Researcher: The target is the mitochondrial inner membrane protein Mpv17 from Steinernema, possibly just one domain of it.

Target sequence: MSALLKAYQRLMQRYPFPTQVLSAGILAASGDAFCQLLIQRNPKYDFVRTARFFGATVCVVAPLQTRWFRFLERHVNSRSAKIISPVKRVIVDQAFGAPFFNTLFLFSLASLEHRKVSTATHIVQHQIGPVLLANYKLWPFVQLFNFYVVPLHYRIVLLQFVGIFWNAYISYATQNRIMA

Starting nanobody sequence: QVQLQESGGGLVQAGGSLRLSCAASERISSNYLMGWFRQGPGKEREFAAAILWNDGNTYYADSVKGRFTISRDNDKNTVYLQMNSLKPDDTAVYYCAAIYRGSGTLYLKPEFLDYWGQGTQVTVSS

The predicted pose of the binder on its target:
Amino acid sequence: MSALLKAYQRLMQRYPFPTQVLSAGILAASGDAFCQLLIQRNPKYDFVRTARFFGATVCVVAPLQTRWFRFLERHVNSRSAKIISPVKRVIVDQAFGAPFFNTLFLFSLASLEHRKVSTATHIVQHQIGPVLLANYKLWPFVQLFNFYVVPLHYRIVLLQFVGIFWNAYISYATQNRIMA
Amino acid sequence: QVQLQESGGGLVQAGGSLRLSCAASERISSNYLMGWFRQGPGKEREFAAAILWNDGNTYYADSVKGRFTISRDNDKNTVYLQMNSLKPDDTAVYYCAAIYRGSGTLYLKPEFLDYWGQGTQVTVSS
């Protein structure tokens, strides 16, 4: 096991909330950077755009989402067959969590750019459908694969890796386009 | 905070030309899109033309492409719409509109624009 993974796991044990929130922010920033540099290949890098991804994640979405996952772990269990508890958690998360947190993130991004709430709301209403569809094509399967197939010590690595590309997709879907 | 004032509307014969102006109350930074929407009798407000302040790229609706030209004057904070080869179907109230162009995706539909002028009537007689 690499020294970096071991150091990260130690930080997670000692400071679980700050580590989770900052990790999510770095993933959001990394995903946006990947989109700007490799997908859209813009002539100038937009640091303010990356800061919006980081800030919305660290200040709004990640604190709430971390508490949501703790709630799922504590209250959504199968008492008769503990091996199916992750399936129940994935179902509950994708039914309620995914719509809520995707909407919250999209709204946070739009609100950081626009002064009118009505404009931010209209943007989210236009974007949420495709984003949720992409979420349902990816995350249920990634989470089940991660829990049932991936060795325990590498589960966080897989989720972080997929997380970079998910955030790059969100960046692509929401940024630097003009649609008639 | 941005207030928009249209001018230049009026009556013109089919095939004629007209130039609309829209002045902004504040200096428009490179982070704005400004443009024109129009609403014909009994129709919904629709996109006509827009210009990005940062690079000057222009966008036109298919119904006006080739006949209308949008331009800007950074020093006067003004956007111009040159309307040539006017048709009776171009009769509408023309609204100037603006929105902050940060990094986010823009949708050229009325519900997504933040700032609107009061409109100027353009009537094209046959």

Modeller: All structures and binding effects here are computed predictions, not experimental measurements.

Researcher: Numbering sequentially along each chain, the first step changes the binder's threonine 105 to valine. This CDR3 residue rests against target Arg177 and hydrogen-bonds to the backbone of Thr174 and Gln175. Is the variant a stronger or weaker binder than the parent sequence?

Modeller: Weaker, by prediction, and no reliable bound structure emerges. Valine has nearly threonine's shape but lacks its hydroxyl, so losing the hydrogen bonds from that group is the likely cost.

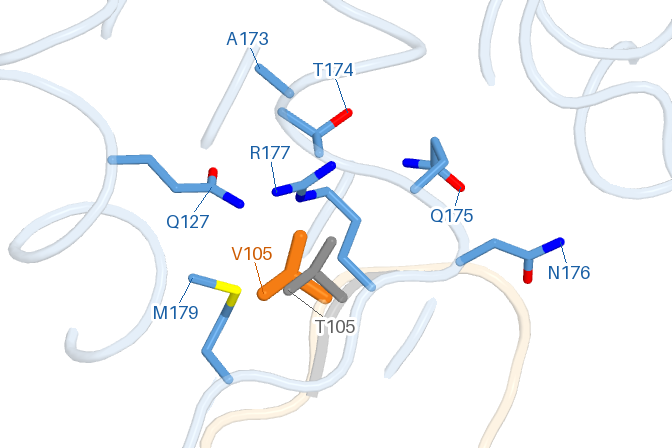
Threonine 105 to valine, with the old side chain gray, the new one orange and target residues, including Thr174, Gln175 and Arg177, blue. Here and below, any dashes link polar atoms that lie close in one sampled model; a bond that most other predictions lack is treated as absent in the text.

Researcher: Binder Tyr107, also in CDR3, lies against target His126 and Met179 and hydrogen-bonds to Gln127. Tighter or looser binding after changing tyrosine 107 to phenylalanine?

Modeller: Neither, really, in the prediction. The ring keeps His126 and Met179 but loses the Gln127 bond. Other contacts shift: binder Gly104 gains backbone bonds to target Asn176 and Arg177, for instance, while binder Ile99 leaves target His114. The hydroxyl seems dispensable, but the parent sequence stays.

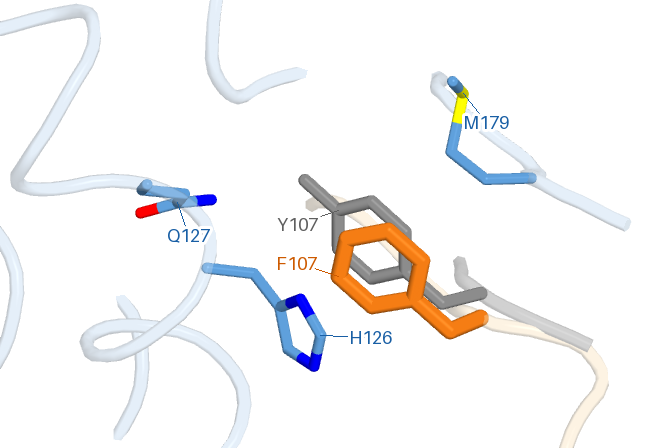
Tyrosine 107 to phenylalanine, with target His126, Gln127 and Met179.

Researcher: Rate serine 103 to lysine. This CDR3 serine touches target Arg49 and hydrogen-bonds to Arg52 and Gln175, with backbone bonds to Glu113 and Asn176.

Modeller: Most likely harmful to predicted binding. The complex cannot be modelled with confidence. A long, positive side chain probably suits neither the space a serine fills nor the two target arginines beside it.

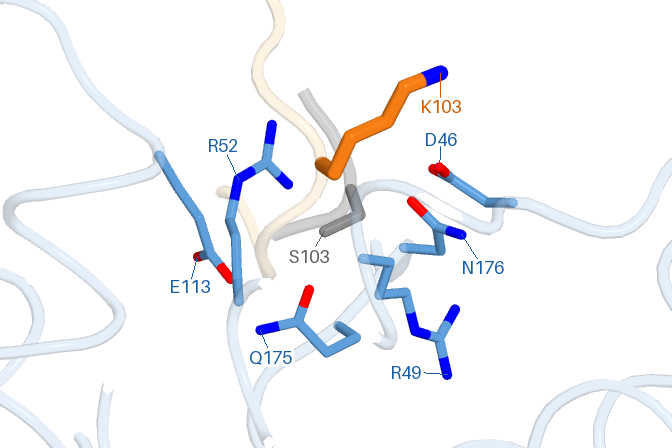
Serine 103 to lysine, with target Arg49, Arg52, Glu113, Gln175 and Asn176.

Researcher: Tyr100 in the binder's CDR3 only grazes target Arg52, Glu113 and His114. Does changing tyrosine 100 to glycine make a stronger or weaker binder?

Modeller: Neither: it is predicted to be about on par with the parent sequence, which is retained. Glycine just brushes His114, and binder Leu52 loses touch with target Ile178. The ring appears to contribute little in this setting.

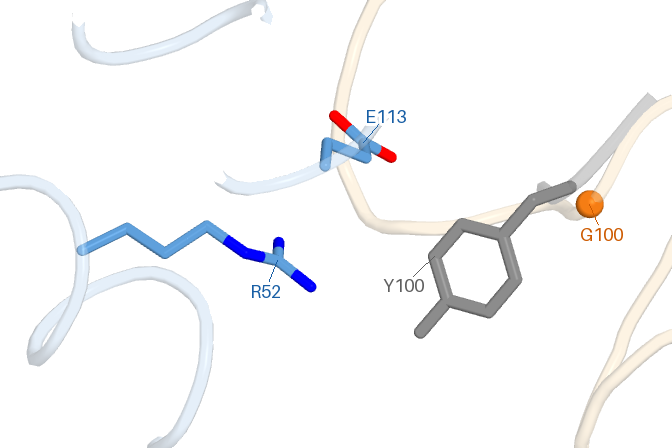
Tyrosine 100 to glycine, with target Arg52 and Glu113.

Researcher: Next door, binder Arg101 makes only faint contact with target Asn176, Arg177 and Ile178. Tighter or looser after changing arginine 101 to lysine?

Modeller: Looser, the prediction says, with no dependable placement on the target. Lysine keeps the charge, so arginine's reach or its flat, hydrogen-bonding tip may matter. Such faint contacts don't explain the loss.

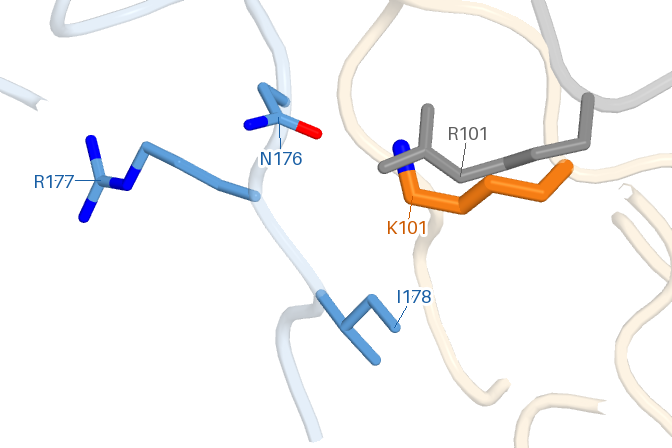
Arginine 101 to lysine, with target Asn176, Arg177 and Ile178.

Researcher: Then rate arginine 101 to isoleucine, at that same position near target Ile178.

Modeller: Very harmful, going by the prediction, and again the bound arrangement is uncertain. Isoleucine gives up both length and charge and branches close to the backbone. Both results suggest a role for arginine itself, perhaps in shaping the loop.

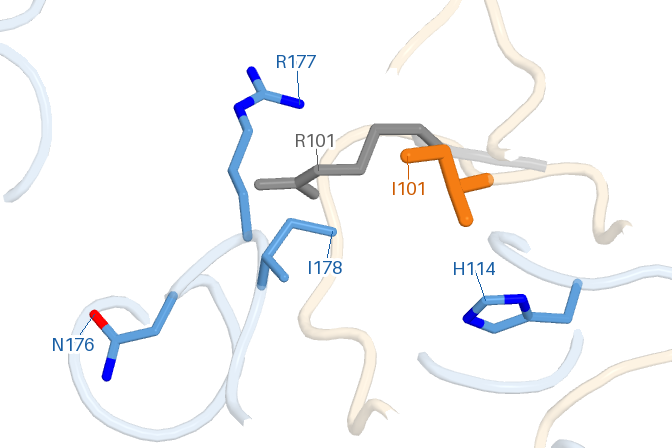
Arginine 101 to isoleucine, with target His114, Asn176, Arg177 and Ile178.

Researcher: Binder Gly104, in CDR3, hydrogen-bonds through its backbone to target Glu113. Stronger or weaker with glycine 104 to lysine?

Modeller: Predicted to be much weaker, with no trustworthy complex to inspect. Lysine could in principle pair with the glutamate, but it may be too long for this spot, or its charge may be hard to bury there.

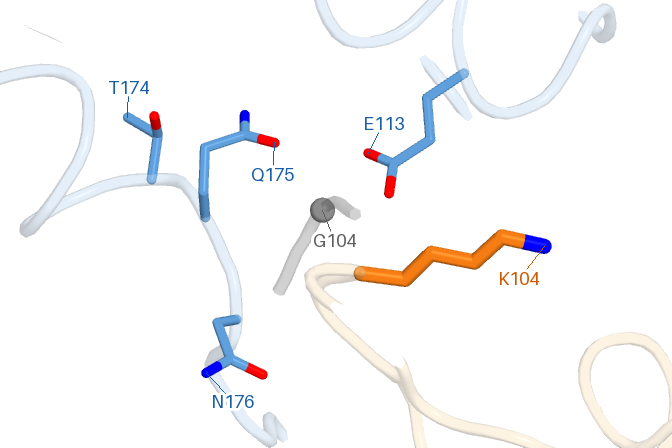
Glycine 104 to lysine, with target Glu113, Thr174, Gln175 and Asn176.

Researcher: Near the end of CDR3, binder Asp114 touches and hydrogen-bonds to target Thr119, and has a backbone bond to Lys116. Tighter or looser after changing aspartate 114 to proline?

Modeller: Tighter, as modelled, so this becomes the parent sequence. Proline gives up those hydrogen bonds and leans against Lys116, while binder Phe112 gains a backbone bond to Thr119. Proline restricts backbone motion, which may hold the loop in a shape that fits.

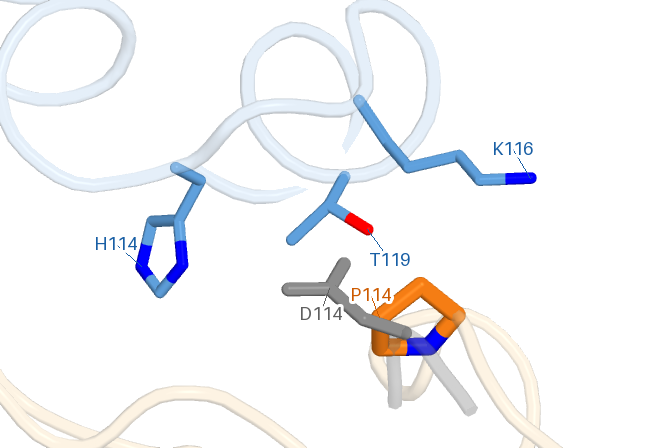
Aspartate 114 to proline, with target His114, Lys116 and Thr119.

Researcher: With that proline in place, rate glycine 104 to threonine. The binder's glycine offers target Glu113 only its backbone.

Modeller: Most likely beneficial to predicted binding, and it is carried forward. Threonine keeps the backbone bond, adds a side-chain hydrogen bond to Glu113 and nestles against target Ile123. Binder Ser103 also gains a bond to Glu113. Unlike lysine, threonine seems compact enough, offering a hydroxyl to the acid and a methyl to the hydrophobic neighbor.

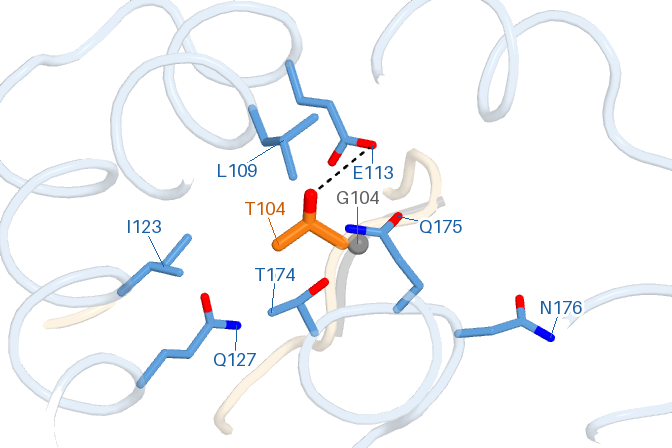
Glycine 104 to threonine, with target Leu109, Glu113, Ile123 and Gln127.

Researcher: Binder Leu108, in CDR3, sits against target Ile178 and Ala180 and pairs backbone to backbone with Met179. Is the leucine 108 to valine variant stronger or weaker?

Modeller: Far weaker in the prediction, and it has no convincing docked structure. Valine is still hydrophobic, but shorter and branched nearer the backbone. It may fail to reach Ile178 and Ala180, or disturb the pairing with Met179.

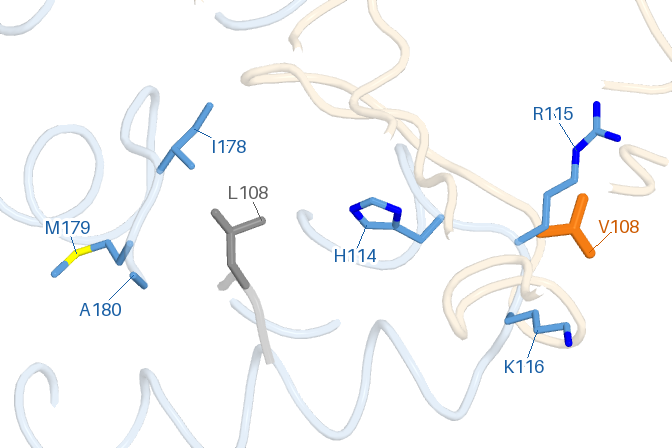
Leucine 108 to valine, laid onto the earlier design's bound structure, with target Ile178, Met179 and Ala180.

Researcher: Binder Thr105 now hydrogen-bonds to the backbone of target Thr174, Gln175 and Arg177, and still rests on Arg177. Tighter or looser after changing threonine 105 to glutamate?

Modeller: Much looser, by prediction. Glutamate touches Thr174, Arg177 and Met179 and keeps the backbone-to-backbone bond with Thr174, but the side-chain hydrogen bonds disappear. Binder Tyr107 also loses target Gln127, though binder Arg101 gains contact with Asn176. Like valine, glutamate cannot donate a side-chain hydrogen bond, which probably matters more than having an arginine nearby.

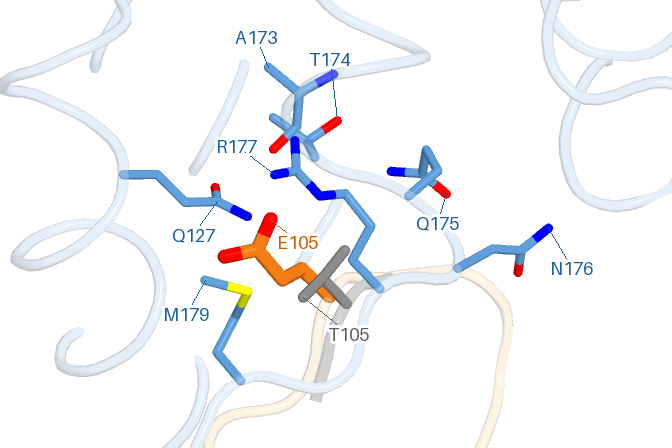
Threonine 105 to glutamate, with target Thr174, Gln175, Arg177 and Met179.

Researcher: Rate leucine 113 to phenylalanine. This residue of the binder's CDR3 only skims target Thr119.

Modeller: Beneficial, the prediction suggests, and it joins the parent sequence. Phenylalanine has the same marginal contact with Thr119, so the interface doesn't explain the gain. The larger ring might support the loop from within the nanobody.

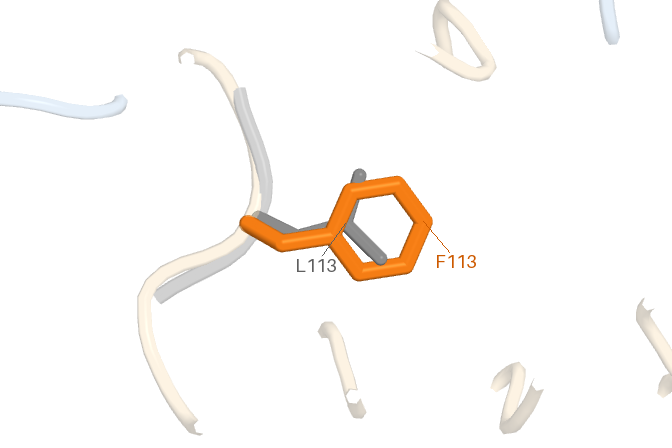
Leucine 113 to phenylalanine, with no target residue close enough to be drawn.

Researcher: Binder Tyr107 still lies on target His126 and Met179 and bonds to Gln127. Stronger or weaker with tyrosine 107 to lysine?

Modeller: Predicted to be far weaker. Lysine reaches His126 and Met179 but loses Gln127, while binder Thr105 adds contact with target Thr174 and Gln175. Phenylalanine lost the Gln127 bond without a penalty, so the likelier cause is trading a broad aromatic face for a flexible, charged chain.

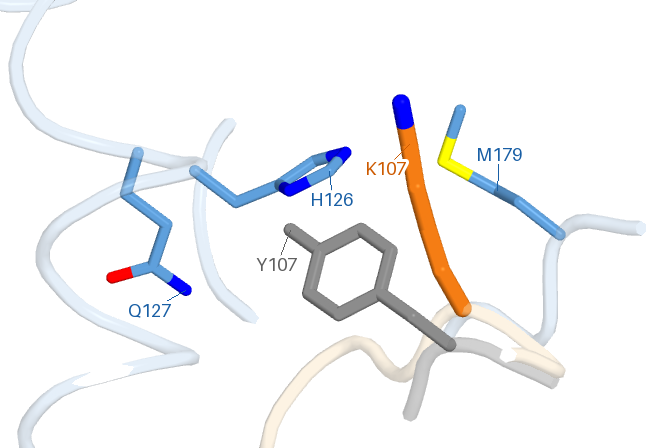
Tyrosine 107 to lysine, with target His126, Gln127 and Met179.

Researcher: In CDR2, binder Tyr59 presses against target Ile178. Tighter or looser after changing tyrosine 59 to methionine?

Modeller: Neither, really: predicted binding is about the same, and tyrosine stays. Methionine also contacts Ile178, which suggests that nonpolar surface is enough here, with or without a ring.

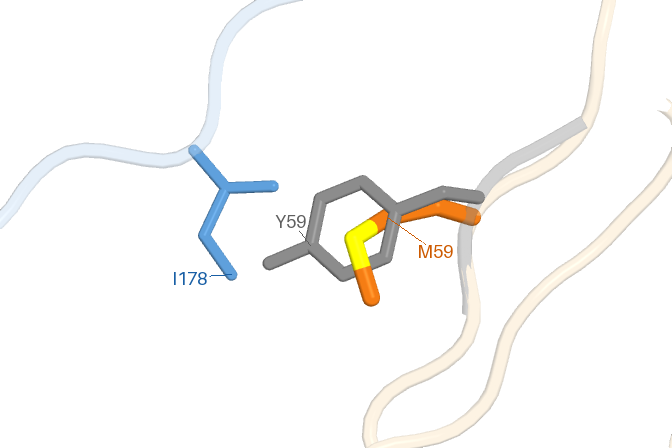
Tyrosine 59 to methionine, with target Ile178.

Researcher: In the current parent sequence, binder Tyr100 rests against target Glu113. Rate tyrosine 100 to threonine.

Modeller: Strongly harmful to predicted binding. Threonine hardly reaches Glu113 or His114, and binder Leu33 in CDR1 loses target Ile178. Glycine was tolerated here, so losing the ring may not be the whole story. Threonine's branching could strain the loop, or the tyrosine may matter more in this later parent sequence.

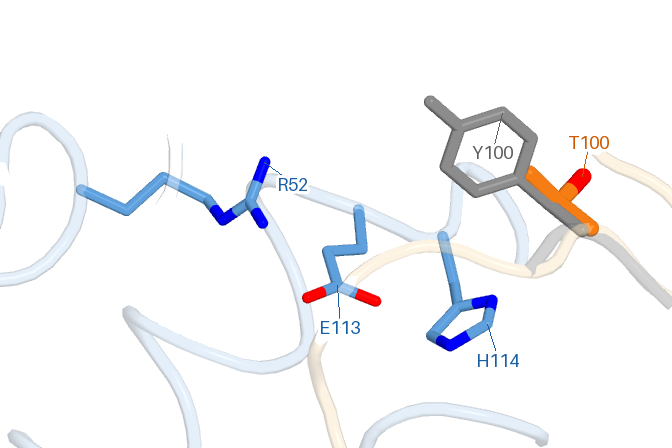
Tyrosine 100 to threonine, with target Arg52, Glu113 and His114.

Researcher: Which design is best overall?

Modeller: The one combining aspartate 114 to proline, glycine 104 to threonine and leucine 113 to phenylalanine. It is predicted to bind far better than the start, with moderate confidence in the modelled interface.

Final sequence: QVQLQESGGGLVQAGGSLRLSCAASERISSNYLMGWFRQGPGKEREFAAAILWNDGNTYYADSVKGRFTISRDNDKNTVYLQMNSLKPDDTAVYYCAAIYRGSTTLYLKPEFFPYWGQGTQVTVSS

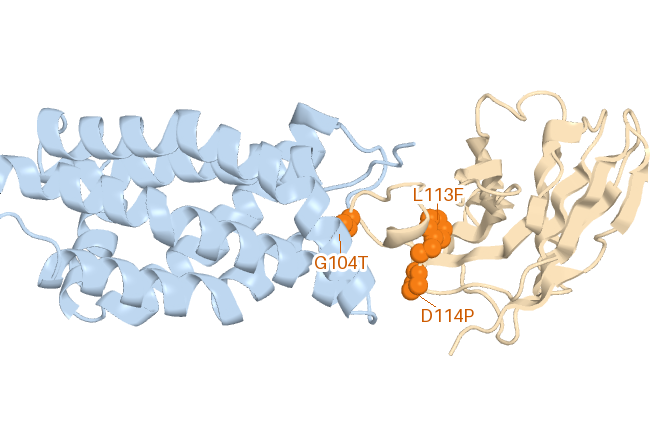
The whole final complex, with the target pale blue, the binder pale orange and the side chains that differ from the start as orange spheres.

Researcher: What does this target want from a binder?

Modeller: The predictions favor a CDR3 that runs along the target's tail, from Thr174 to Ala180, with backbone pairing from binder Ser103, Thr105, Leu106 and Leu108. Positions 103 to 105 do best with small hydroxyl side chains: serine by target Arg52 and Gln175, threonine between Glu113 and Ile123, and threonine against the tail's backbone.

They also favor an aromatic ring at binder position 107, over target His126 and Met179, and leucine at 108. Target Ile178 is surrounded by binder Leu33, Leu52, Tyr59, Arg101 and Leu108, with methionine an acceptable substitute at 59. Binder Phe112 covers target His122, Ile123 and His126, though no replacement tests it. Arginine at 101, phenylalanine at 113 and proline at 114 are preferred, possibly for loop shape.

The replacements to avoid, by these predictions, are lysine at 103, 104 or 107, valine or glutamate at 105, valine at 108, lysine or isoleucine at 101, and threonine at 100.